# Shaping an antibody against ribonuclease VapC

The target is VapC, a ribonuclease of bacterial toxin–antitoxin systems. The site is largely helical and highly charged, with arginine-rich patches beside acidic ones.

Target sequence: MTRVCLDTSAYSNYRRGQPAVVDEIDRADWIGVPCVVLGEIWAGFMAGRRAERNVAELEEFLVDPVVEVLPIDREVARIYGEIVTDLRHKGRRLPTNDIWIAAAAARAGASVLTFDAHFLEVDRVGAHVLAP

Starting antibody Fv: VH: QVQLVQSGGGLVKPGGSLRLSCAASGFRFGRRRVSWIRQAPGKGLEWVSDIRGIRGVIEYADFVKGRLTISRDNVKNSMYLHMNSLRVEDTAVYYCARFHNPANVWGQGTLVTVSA VL: EIVMTQSPGTLSLSPGETATLSCRASQMLDDDYLAWYQQRRGQAPRLLIYGASDRSTDTPDRFRGSGSGTDFILTISRLEPEDFAVYYCQYDDGPVITFGQGTKLEIK

Modelled complex:
Amino acid sequence: MTRVCLDTSAYSNYRRGQPAVVDEIDRADWIGVPCVVLGEIWAGFMAGRRAERNVAELEEFLVDPVVEVLPIDREVARIYGEIVTDLRHKGRRLPTNDIWIAAAAARAGASVLTFDAHFLEVDRVGAHVLAP
Amino acid sequence: QVQLVQSGGGLVKPGGSLRLSCAASGFRFGRRRVSWIRQAPGKGLEWVSDIRGIRGVIEYADFVKGRLTISRDNVKNSMYLHMNSLRVEDTAVYYCARFHNPANVWGQGTLVTVSA
Amino acid sequence: EIVMTQSPGTLSLSPGETATLSCRASQMLDDDYLAWYQQRRGQAPRLLIYGASDRSTDTPDRFRGSGSGTDFILTISRLEPEDFAVYYCQYDDGPVITFGQGTKLEIK
């Protein structure tokens, strides 16, 4: 059973039709979309005149029964703290939103589907890093 | 592994009917935009119709006007083009294609010939 | 309604040369939905370029998409015998899909 959480790069490339991420999403049995990822996607829409089409495409993606929006709850927040502490001990840094994405994926028992190799530095969660 | 296999087609007289079939393997039709695209002899590619997403939203090119009808059977993982009231100008190779922005998987094509 | 016009209609070149194929739109396009296809004689089309400039899986690096807005170019460097085919640009205007009329690349 394949369970993946998307970061923003995965969704953006999926929308553009990048073959590798399209195939991975088609094969997944469950897809998590952390709420911070939705925030980043939505912020991108506000920058352009394509907002109506982009919103419709996102809504169509989100109504798929295998797609679940992942909130930040107390357990995600606790896992976030564990990841931050682990990265500090290793002398590593990730953008704050990437840590929230990793925490949400860990909470959901899923791996992170991404184009960003930085996720490989998070021991708490698996990552599937795609080549551009 | 991901492929589209087409069947149906053949010779039919004007006014006749045919059903074209497109079977998928390696992915589910029910989640994707799947399209019919045709190519008349010696001519370019022309979009005919598609059905997309879980909700099965259907769109047709203007020239279709009720004569060609698309349908999808998610149990058989297959798509069909129901062709009625065929005209000589409908003579073409008909391709099915998986569309997610670009058409990244194509069937082998099925020839439909409409002649008296 | 968007019209995609390809030029030239036919381009005659020899192996090893560089081909430049043009696709012009009647109005400003979103580059993310612009694609190029190759169709060899007797075969289904295959995707070469998506998002105006990104090569699809197994597209050789001698194929390069460029341009934006209303003017798009497919450049094929160091032509191989198998590259002599018909090329189509395509735009997805959601819900309508539009193809250019094609450019035939033939051996001189």

Numbering is sequential along each chain. H: and L: mark the antibody's heavy and light chains, and unprefixed residues belong to the target. All structures and binding effects here are computed estimates, not measurements.

## Heavy and light chain anchors

The first design, H:His100Phe, makes no predicted difference. In CDR-H3, histidine hydrogen-bonds to the Tyr14 backbone and packs against Tyr14 and Val22. Phenylalanine cannot form that bond but rests on Tyr14 and Arg15, which may compensate. The starting sequence remains the working design.

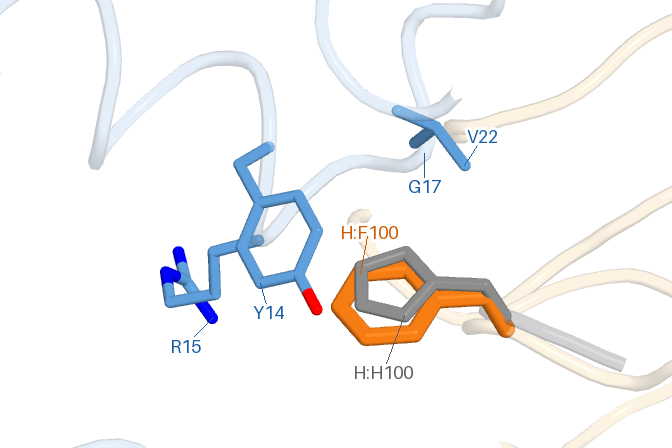
H:His100Phe near Tyr14, Arg15, Gly17 and Val22, with the old side chain gray, the new one orange and target residues blue. These views use one predicted model apiece and draw its polar contacts as dashes; a bond that most other predictions lack is treated as absent in the text.

H:His100Met + L:Asp32Glu underperforms in silico and is dropped. It alters both the Tyr14 contact and the CDR-L1 aspartate that forms salt bridges with Arg15 and Arg16. The complex cannot be placed reliably, so the new contacts are unknown.

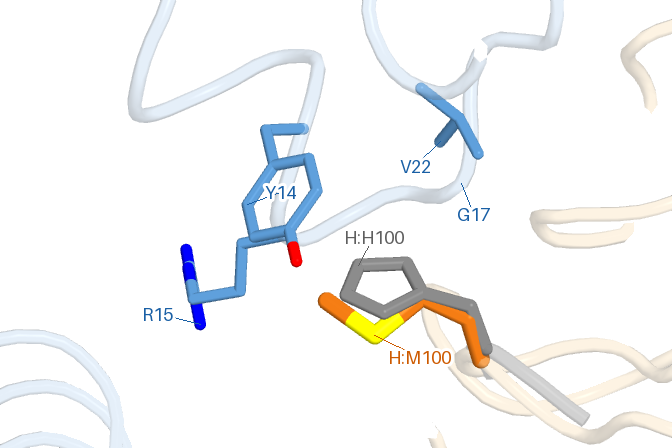
H:His100Met beside Tyr14, Arg15, Gly17 and Val22.

With H:Arg55Ser, the modelled interface is about as good as before. This CDR-H2 arginine leans on Val63, whereas serine only grazes Glu60, suggesting that the packing is dispensable. Arginine stays.

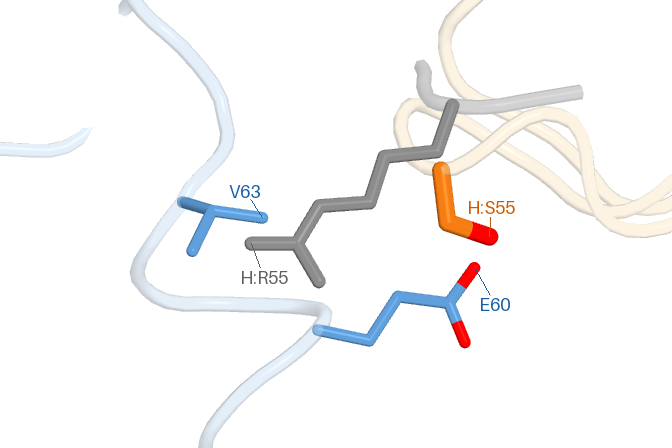
H:Arg55Ser with Glu60 and Val63.

L:Tyr33Ile + L:Thr57Met is expected to hurt and is set aside. The tyrosine hydrogen-bonds to Arg15 and Glu57 and lies against Arg53, while the threonine merely brushes Pro19. Losing the tyrosine's hydroxyl and ring is a plausible cause, but the edits are not separated and no dependable pose emerges.

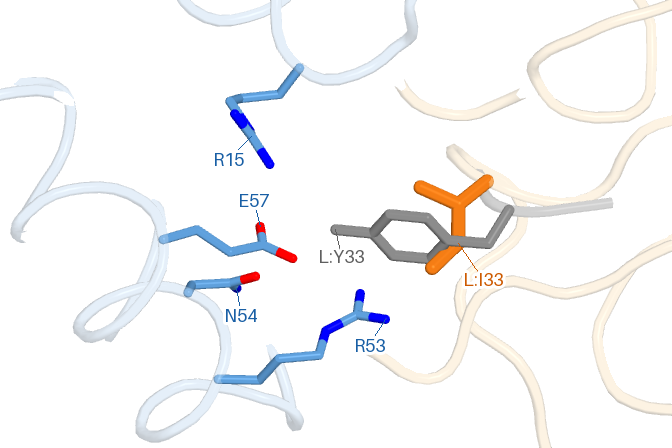
L:Tyr33Ile among Arg15, Arg53, Asn54 and Glu57.

H:Arg98Met + L:Asp32Glu + L:Thr57His + L:Asp93Gly is predicted to destabilize the complex severely and is discarded. Methionine cannot replace the salt bridges from H:Arg98 to Asp23 and Asp26, and L:Asp93 loses its charge near Arg53. With an uncertain pose, no single edit can be blamed.

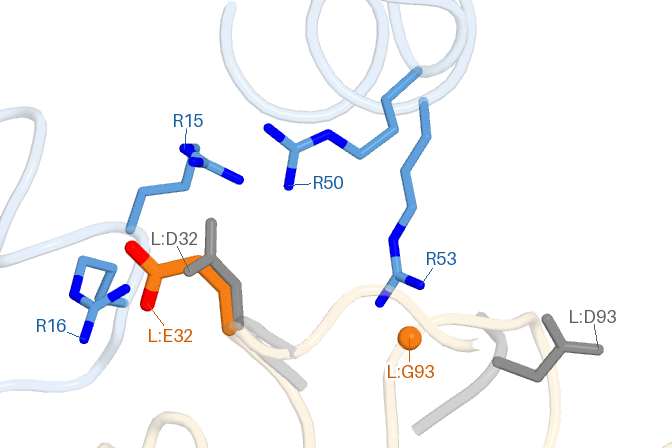
L:Asp32Glu and L:Asp93Gly, laid onto the earlier pose, with Arg15, Arg16, Arg50 and Arg53.

## Around Glu60 and Gly17

H:Gly53Pro + H:Pro102Met outperforms the start in silico and becomes the working design. Both positions had only skimmed the target. H:Pro53 now packs on Glu60, while H:Met102 covers Gly17 and makes a backbone-to-backbone hydrogen bond with Arg16. Unlike proline, methionine has a backbone NH to donate, which may matter, though either edit could carry the gain.

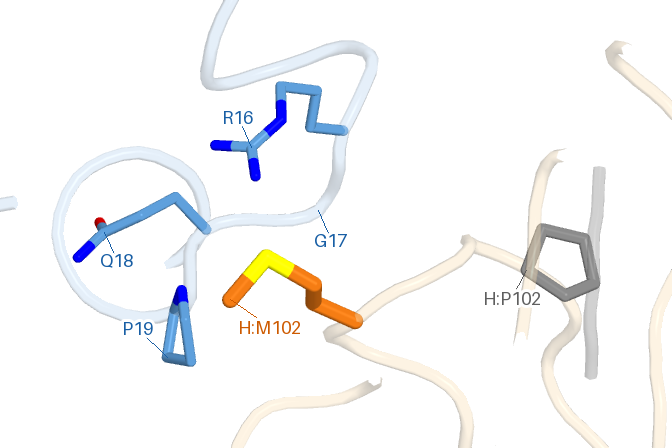
H:Pro102Met by Arg16, Gly17, Gln18 and Pro19, with the old binder laid onto the new pose.

## The light chain's acidic residues

L:Asp32Glu alone has a neutral predicted effect and is not kept. In this comparison the aspartate has no consistent contact, while the longer glutamate pairs with Arg15 and packs on Arg16. An extra salt bridge need not bring a net gain.

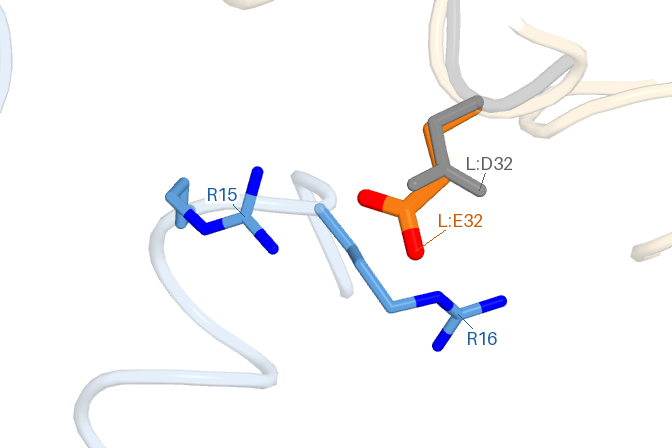
L:Asp32Glu facing Arg15 and Arg16, with the old binder laid onto the new pose.

The modelled interface deteriorates with L:Asp93Trp, so aspartate stays. It sits at the fringe of Arg50 and Arg53, and tryptophan only grazes Arg53. The large ring seems to add little packing in return for the lost charge, and H:His100 also slips off Gly17.

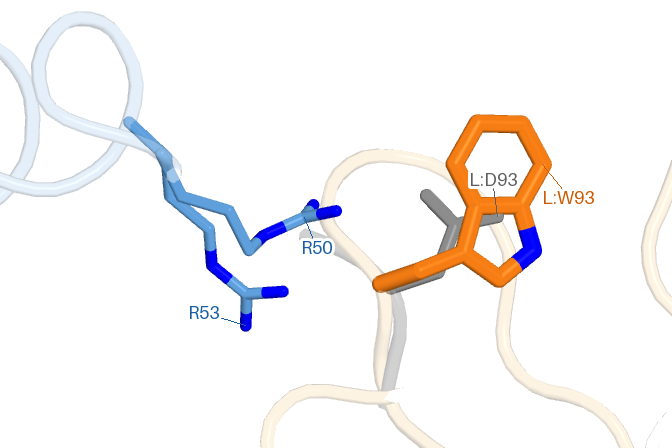
L:Asp93Trp near Arg50 and Arg53, with the old binder laid onto the new pose.

L:Asp31Asn is expected to help and joins the working design. It gives up a salt bridge with Arg49, and asparagine finds no lasting partner, so local contacts do not explain the gain. The benefit may be indirect: H:His100 gains a hydrogen bond to the Arg15 backbone, and L:Tyr33 packs on Glu57.

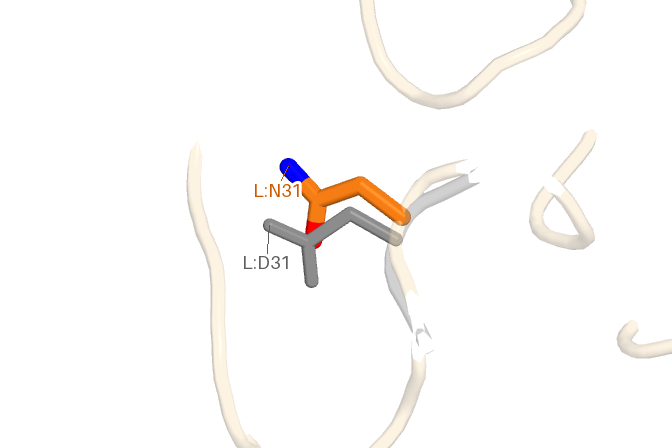
L:Asp31Asn, with the old binder laid onto the new pose and no target residue close enough to draw.

## CDR-H3 and the surrounding loops

The predicted effect of H:Asn101Ile is negative, and it is not adopted. Asparagine's hydrogen bond to the Arg15 backbone gives way to packing on Arg16. The salt bridges from H:Arg98 to Asp26 and L:Asp32 to Arg15 also vanish, perhaps outweighing the new packing in this setting.

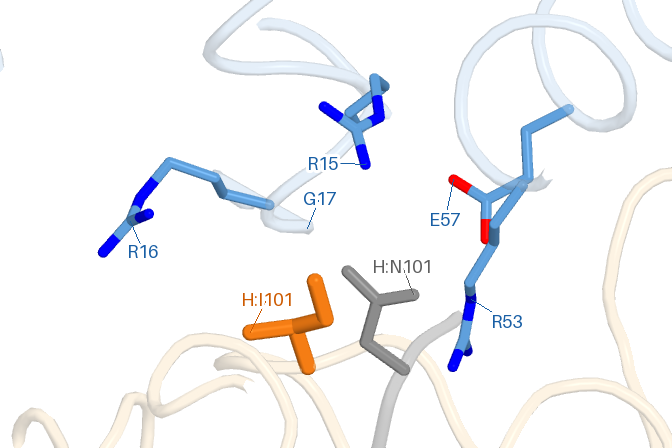
H:Asn101Ile amid Arg15, Arg16, Gly17, Arg53 and Glu57.

H:Arg55Gln + L:Asp32Glu + L:Gly51Asp + L:Asp93Leu underperforms badly in silico and is dropped. H:Gln55 still rests on Val63, and L:Asp51, like the glycine, hardly reaches Arg16. However, L:Glu32 loses aspartate's salt bridges with Arg15 and Arg16, and L:Leu93 loses the one with Arg50. Together these losses may loosen the light chain's hold.

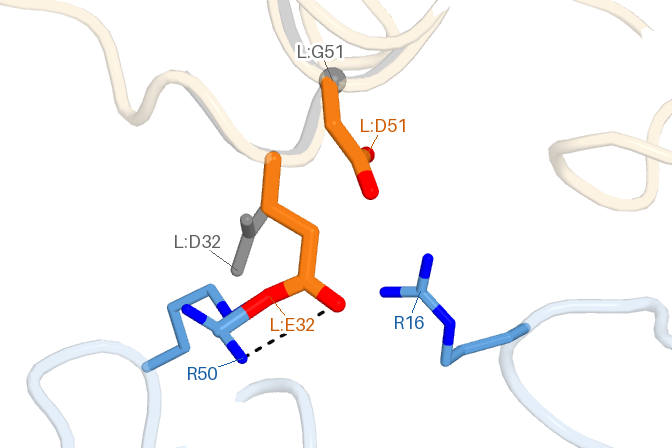
L:Asp32Glu and L:Gly51Asp with Arg16 and Arg50, the old binder laid onto the new pose.

H:Ala103Asn is predicted to destabilize the complex, so alanine stays. Alanine has no regular partner, whereas asparagine packs on Gly17 and hydrogen-bonds to its backbone. The cost appears to lie elsewhere: H:Arg98 lets go of Asp26, H:His100 of the Arg15 backbone, and L:Asp32 of Arg15.

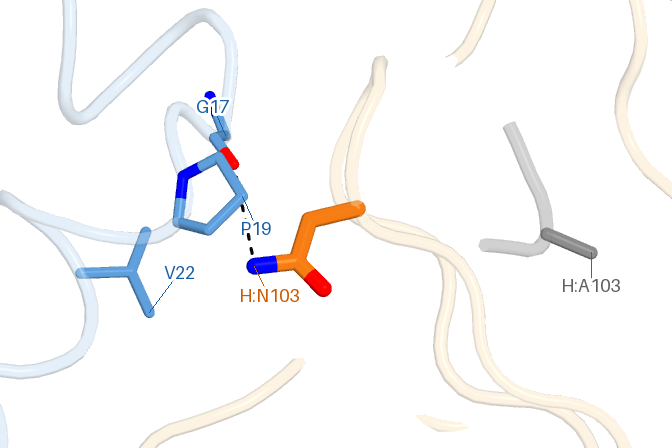
H:Ala103Asn near Gly17, Pro19 and Val22, with the old binder laid onto the new pose.

With H:Arg32Gln + H:His100Met + H:Asn101Ile + H:Ala103Asn, the modelled interface improves, and all four enter the working design. H:Gln32 surrenders arginine's hydrogen bond to Tyr14 and salt bridge with Asp26, while H:Arg28 and H:Arg31 gain hydrogen bonds to Asp26 and Ala28, respectively.

In CDR-H3, H:Met100 and H:Ile101 trade hydrogen bonds to the target backbone for packing, the former on Gly17 and Val22, the latter on Arg16. H:Asn103 bonds to the Gly17 backbone. Since H:Asn101Ile and H:Ala103Asn each underperform alone, their value apparently depends on the accompanying edits.

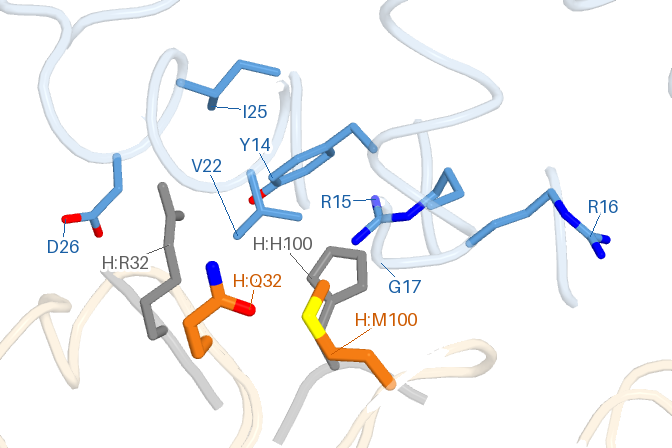
H:His100Met and H:Arg32Gln with Tyr14, Arg15, Arg16, Gly17, Val22, Ile25 and Asp26.

H:Ile54Ala + L:Asp93Gln performs about the same in silico and is not carried forward. Alanine loses isoleucine's packing on Val63 and Asp64. L:Gln93 exchanges the Arg50 salt bridge for a hydrogen bond from its backbone to Arg53. Both edits may be mild, or they may cancel.

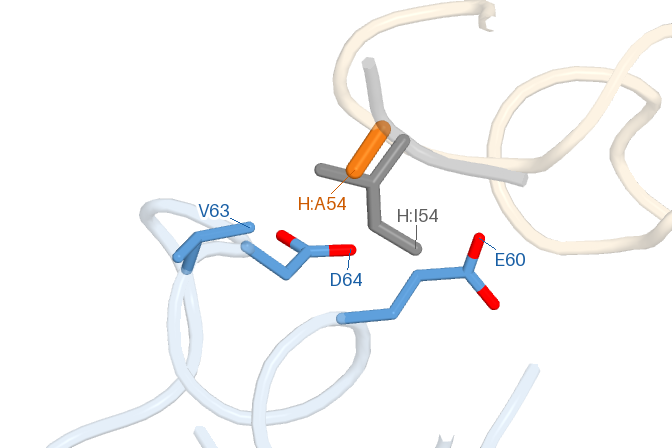
H:Ile54Ala next to Glu60, Val63 and Asp64.

## The whole interface

The best design carries H:Arg32Gln + H:Gly53Pro + H:His100Met + H:Asn101Ile + H:Pro102Met + H:Ala103Asn + L:Asp31Asn. It far outperforms the start in silico, with a confidently modelled pose.

Its sequence: VH: QVQLVQSGGGLVKPGGSLRLSCAASGFRFGRQRVSWIRQAPGKGLEWVSDIRPIRGVIEYADFVKGRLTISRDNVKNSMYLHMNSLRVEDTAVYYCARFMIMNNVWGQGTLVTVSA VL: EIVMTQSPGTLSLSPGETATLSCRASQMLDNDYLAWYQQRRGQAPRLLIYGASDRSTDTPDRFRGSGSGTDFILTISRLEPEDFAVYYCQYDDGPVITFGQGTKLEIK

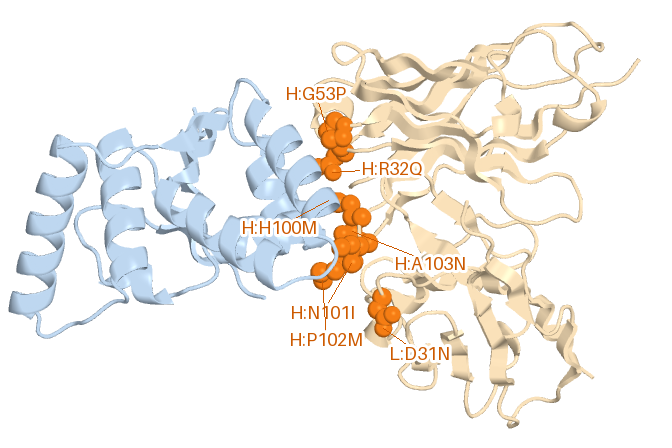
The final complex, with the target pale blue, the binder pale orange and changed side chains as orange spheres.

The predictions favor a CDR-H3 that hugs Arg16, Gly17, Gln18 and Val22, with hydrophobic side chains at H:100 to H:102 and hydrogen bonds to the target backbone from H:Met102 and H:Asn103. These work as a set. In the modelled pose, H:Arg28 and H:Arg31 hold the backbone around Asp26, while H:Arg52 and H:Pro53 meet Glu60. Packing on Val63 appears more negotiable.

On the light chain, the predictions favor retaining acids at L:30, L:92 and L:93 opposite Arg50 and Arg53, and tyrosine at L:33. Neutral asparagine is preferred at L:31, and glutamine may be tolerated at L:93. They argue against bulky hydrophobic residues at L:93, against changing several charged contacts at once, and against installing H:Ile101 or H:Asn103 alone.